Tuning a minibinder against the toxin RelE1

The target is toxin RelE1 from Brevundimonas.

Target sequence: MNYRVRLLPPARSDLIRVSNFLAEVSPGAALRAADVLDKALRTLAMFPERAPKNRIGGRDMIVRFGQAGYVIRYRVVGADVIVTRIFHTLEDRSA

Starting minibinder: MSLKELVELFKKLLKEVKKGGGDSKEDLRIVMRVAAKATENSDSEEDRELIKELRKLAFEGIIVIYSQEQ

The predicted pose of the binder on its target:
Amino acid sequence: MNYRVRLLPPARSDLIRVSNFLAEVSPGAALRAADVLDKALRTLAMFPERAPKNRIGGRDMIVRFGQAGYVIRYRVVGADVIVTRIFHTLEDRSA
Amino acid sequence: MSLKELVELFKKLLKEVKKGGGDSKEDLRIVMRVAAKATENSDSEEDRELIKELRKLAFEGIIVIYSQEQ
């Protein structure tokens, strides 16, 4: 593992929002989603260039969970993986 | 381990990681996985509130783990 994964403030806010949204549906599913997200972030620390580049100079990693999933939007800067946003797949896939 | 015990352990580990405890990060991840498994079939009202608390702690755990400098 050679990269440090860091969450920018917007991504931290996104996590809170996703957590609250999932709690309305299923608190147990929210717990499993947290584990899945942590594993995805650990994967970025090891293999940050596997996900394709997006149009805005960053990368989007798709993380599947149930019928939907998450998009982790990030940039690679030196030895850092800078996570800028985390979306639910139905929220903002065109931005 | 009961859900109440998991909540207390989770809170303790969050405190340790905030102090820069690198070893506590892996323990926090383990507790997160154990909590997710322990809650798979829970449907009681008492367990629901504990699961909500565990969920908040888990997401806070992700933020803390990936907000450390160094």

All structures and binding outcomes here are computer predictions, not measurements.

The first mutant changes M to S at position 32, in the binder's second helix, and R to S at 55, in its third. M32 rests against target A34, while R55 hydrogen-bonds to target S19 and touches A23 and A30. This variant is a stronger predicted binder and becomes the best design so far. S32 has no steady contact, S55 sits against target A30 and L31, and binder R48 gains a hydrogen bond to the target's E24 backbone. Losing bulk may let the helices settle closer, though neither change can take the credit alone.

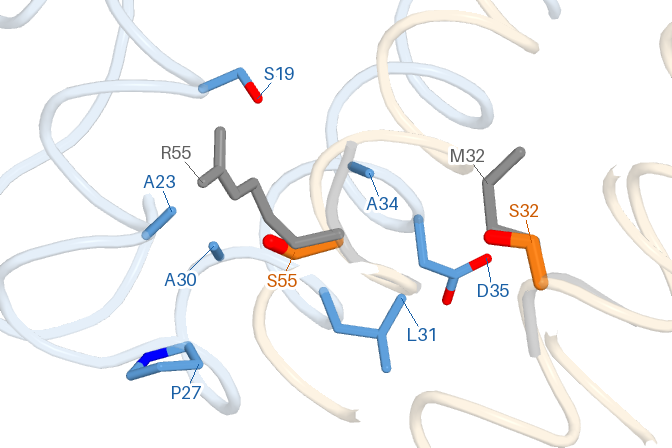
R55S and M32S near target S19, A23, A30, L31 and A34, with old side chains gray, new ones orange and target residues blue. Only one of the repeated predictions is pictured each time, with dashes for its possible hydrogen bonds; some don't hold up in repeat predictions, and the text doesn't count them.

Next comes L to Y at position 54, a third-helix residue lying against target L31. The predicted verdict is destabilizing for binding. Tyrosine still reaches L31, but binder A35 no longer does, and R48 loses its hydrogen bond. The larger ring probably nudges its neighbors out of place.

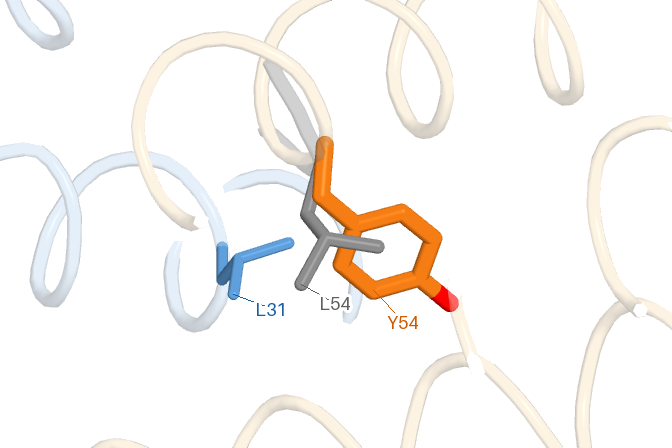
L54Y beside target L31.

Another mutant swaps R to K at position 48 and K to R at 52, both in the third helix. Both old residues touch target P27, and K52 also meets A23 and forms a salt bridge with E24. The computed call is neutral. K48 only grazes P27, while R52 trades the salt bridge for a hydrogen bond to the target's A23 backbone, perhaps offsetting the losses.

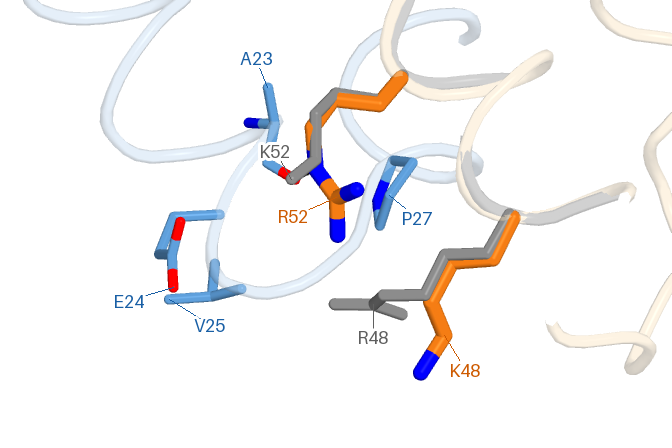
K52R and R48K near target A23, E24 and P27.

Along the same helix come I to K at position 51 and F to V at 59. I51 touches target P27, and F59 covers a largely nonpolar patch that includes target L15, V18, A30, A34 and L37. The model classes the pair as affinity-neutral. K51 keeps the proline contact, V59 reaches only target L15 and I16, and binder I62 picks up L15. The contacts don't explain why losing the ring costs so little.

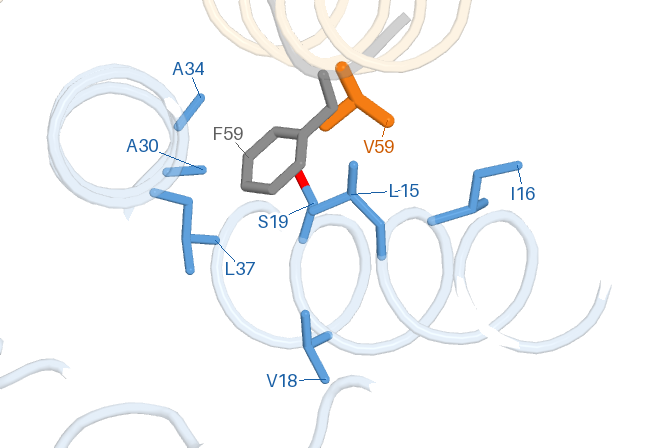
F59V among target L15, I16, V18, A30, A34 and L37.

R to H at position 48 is paired with Y to S at 66, late in the third helix. R48 bonds to the target's E24 backbone. Y66 lies against target V5, L7 and L41, and hydrogen-bonds to D38 and, backbone to backbone, to L7. The pair is predicted to be unfavorable for binding. H48 touches only P27, and S66 only L7. Since an earlier mutant gave up the R48 bond without net harm, the missing tyrosine is the likelier cause.

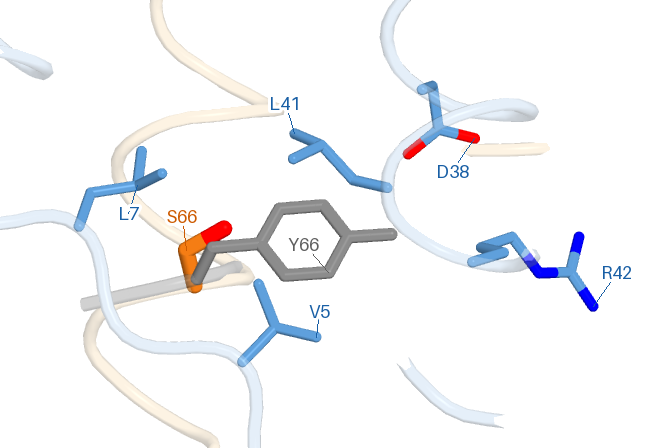
Y66S near target V5, L7, D38 and L41.

The next change is K to R at position 56, a third-helix residue touching target A23. This variant is no different from the best design so far in predicted binding, and it is not kept. Arginine adds a salt bridge to target E24, possibly too exposed to water to be worth much.

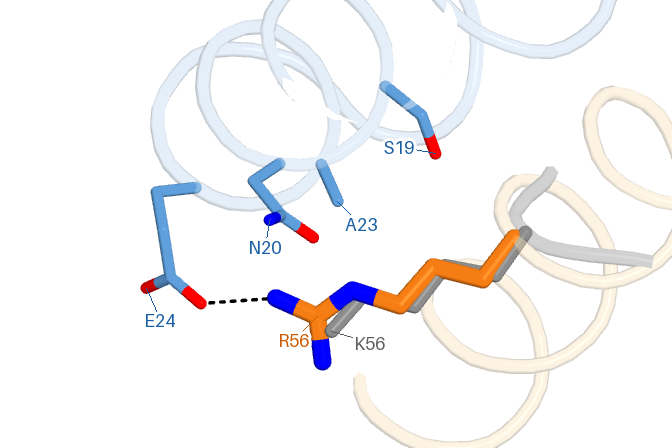
K56R near target A23 and E24.

I to V at position 63 comes with E to L at 69, in the binder's tail. I63, in the third helix, contacts target R12, L15 and I16, and E69 forms salt bridges with target R4 and R6. The predicted verdict is neutral. Valine retains R12 and L15, while leucine merely brushes the two arginines, suggesting that the tail's charge pairs contribute little.

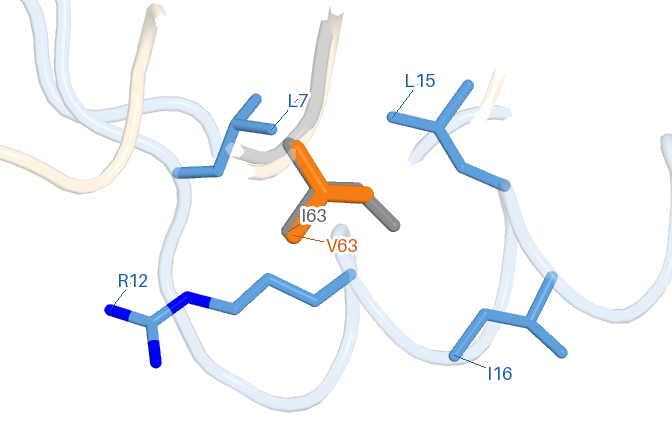
I63V near target R12, L15 and I16.

Another mutant changes I to L at position 51, against target P27, and I to E at 63, against target R12, L15 and I16. The computed call is unfavorable. L51 still meets P27. E63 forms a salt bridge with R12 but loses I16, and binder S67 loses its hydrogen bond to R12. A charge beside nonpolar L15 may cost more than the bridge repays, although L51 could share the blame.

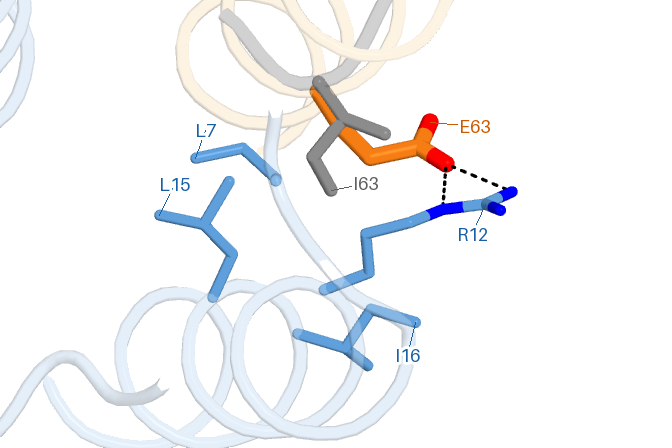
I63E near target R12, L15 and I16.

K to F at position 52 replaces the lysine that touches target A23 and P27 and pairs with E24. The model classes it as affinity-neutral. The ring keeps both nonpolar contacts. The E24 bridge and R48's hydrogen bond disappear, while binder E26 gains a bridge to target R42, so the exchanges may cancel.

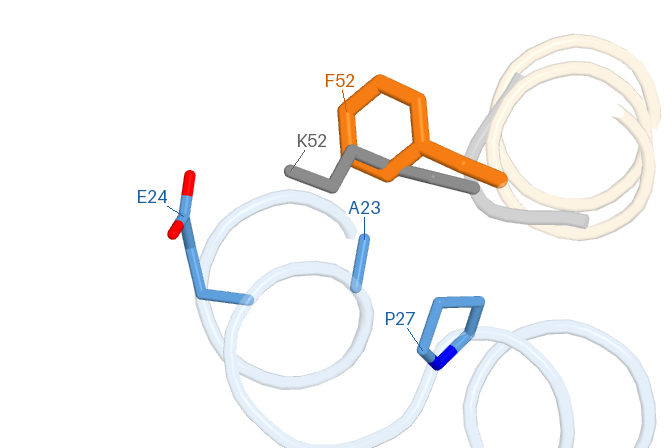
K52F near target A23, E24 and P27.

Then comes I to F at position 51, again over target P27. It is predicted to be favorable for binding, and this mutant becomes the best design so far. F51 keeps the contact, while binder T39 reaches target G28 and binder E26 pairs with target R42. Aromatic rings often stack well on proline, which may help seat the second helix too.

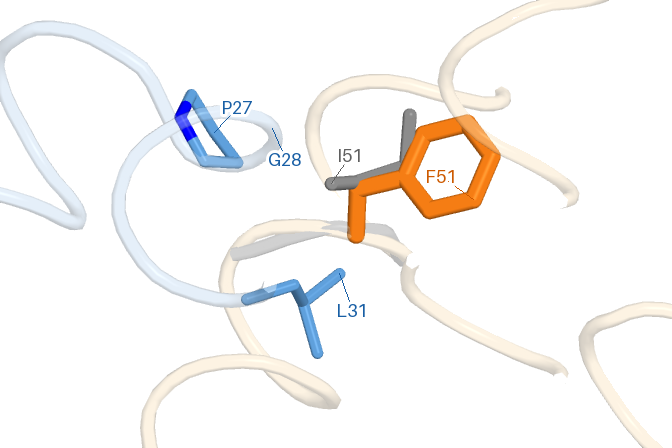
I51F near target P27, G28 and L31.

The next mutant changes I to Y at both 62 and 63. In the third helix, I62 touches target A34, and I63 touches R12, L15 and I16. This variant is a far weaker predicted binder. Y62 adds target D38 and Y63 hydrogen-bonds to R12, but position 63 loses L15 and I16, binder F59 loses L37, and binder S67 loses its bond to R12. Two large rings probably crowd the interface.

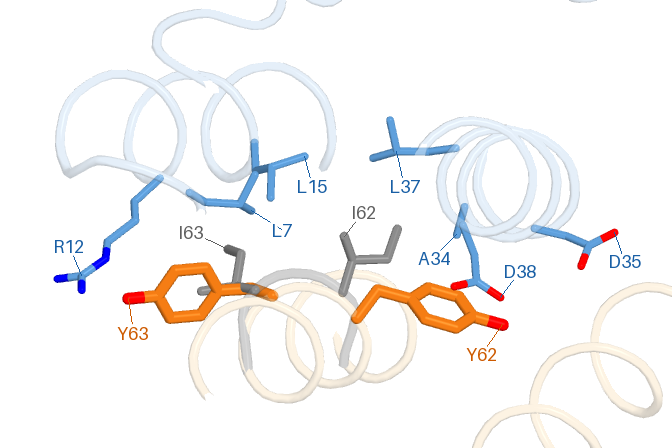
I62Y and I63Y near target R12, L15, A34, L37 and D38.

R to S at position 33 replaces a second-helix arginine that pairs with target D35 but also lies near the positive target residues K39 and R42. The predicted verdict is destabilizing. Serine finds no steady partner, and binder E26 loses its bridge to R42. The attraction to D35 apparently outweighs the nearby repulsion.

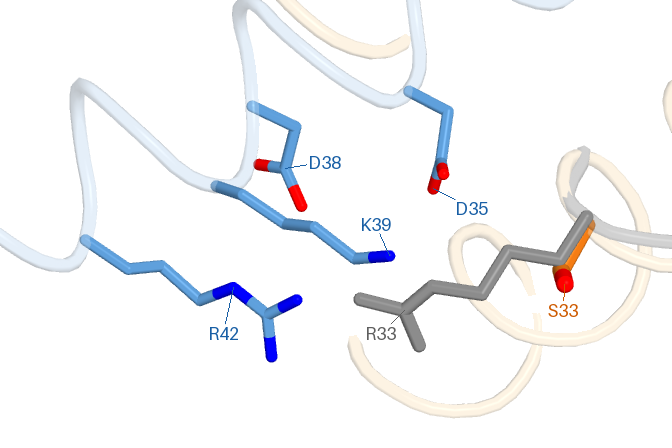
R33S near target D35, K39 and R42.

L to P at position 54 and F to P at 59 replace the residues over target L31 and the nonpolar patch around L15 and A34. The computed call is strongly unfavorable. The model cannot place this binder reliably. Proline lacks the backbone hydrogen a helix needs, so two of them likely disrupt the third helix.

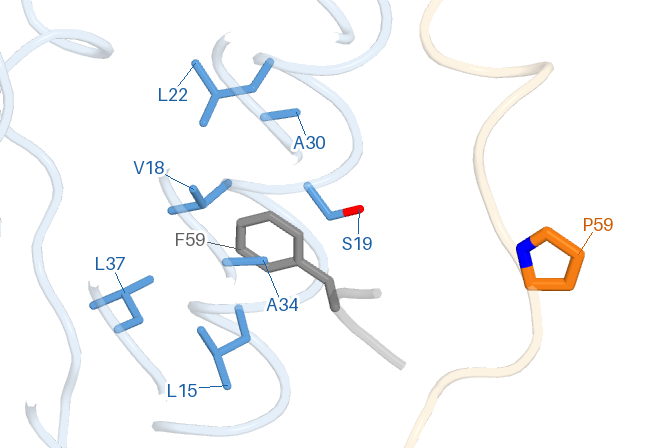
F59P, laid onto the earlier design's pose, near target L15, V18, A30, A34 and L37.

L to N at position 54 also replaces the leucine against target L31. The model classes it as affinity-reducing. Asparagine keeps the contact, but a polar amide is probably a poor partner for a leucine. Together with the tyrosine result, this suggests that both size and nonpolar character matter here.

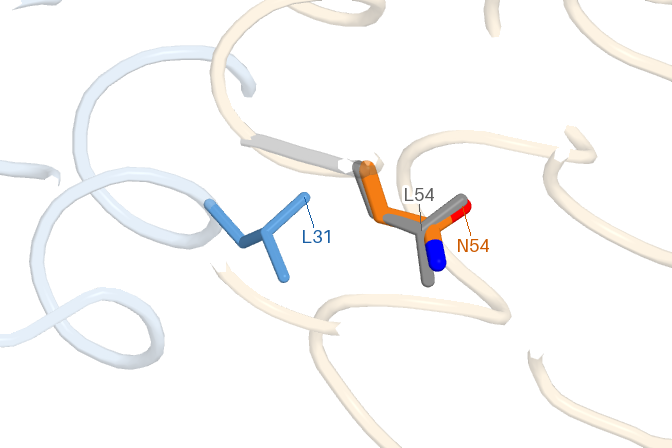
L54N beside target L31.

In the second helix, R to P at position 33 joins A to F at 36. R33 pairs with target D35, and A36 touches target L31. The combination is predicted to be very unfavorable for binding. P33 scarcely reaches D35, and binder E26 loses its salt bridge, although F36 spreads over target G28, L31 and R32. Lost charge, a distorted helix and extra bulk could all contribute.

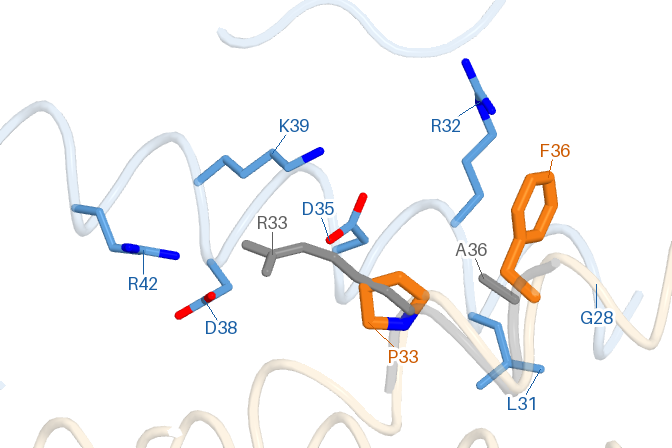
A36F and R33P near target G28, L31, R32 and D35.

S to R at position 32 comes with I to L at 62. S32 only skims target L31, and I62 touches target A34. This variant is a stronger predicted binder and becomes the best design so far. Binder R32 forms salt bridges with target D35 and D38, while L62 keeps A34 and adds L15 and D38. Charge matching and better packing are both plausible reasons, but the changes are not tested separately.

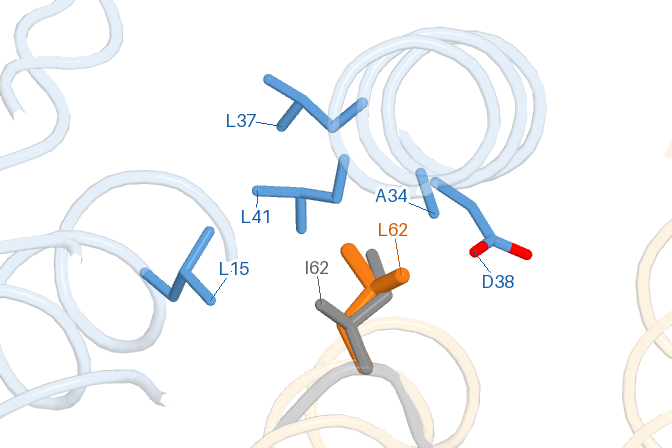
I62L near target L15, A34, L37 and D38.

That mutant is the overall best. It carries M32R, I51F, R55S and I62L, and is predicted to bind far better than the start, with a confidently modelled interface.

Final minibinder: MSLKELVELFKKLLKEVKKGGGDSKEDLRIVRRVAAKATENSDSEEDRELFKELSKLAFEGLIVIYSQEQ

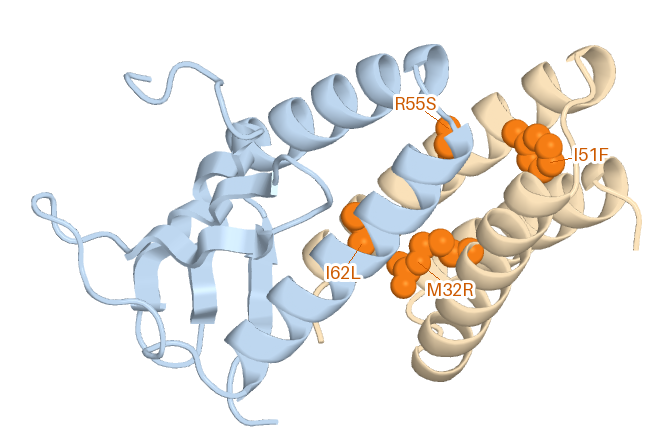
The final complex, with the target pale blue, the binder pale orange and side chains that differ from the start as orange spheres.

Against RelE1, the predictions favor a nonpolar third-helix face with positive charge alongside it on the second helix. Binder F59, L62 and I63 cover the target patch around L15 and A34, though valine at 59 or 63 is tolerated in the combinations tried. Binder Y66 appears valuable for joining nonpolar contacts at target V5, L7 and L41 with a hydrogen bond to D38. The model prefers phenylalanine at 51 over target P27, leucine at 54 and, tentatively, a small residue at 55. Arginines at 32 and 33 suit the target's acidic D35 and D38, whereas salt bridges from 52, 56 and 69 seem optional.

The predictions argue against prolines in the binding helices, paired tyrosines at 62 and 63, a bulky or polar residue at 54, removing the charge at 33 and, less certainly, an acid at 63.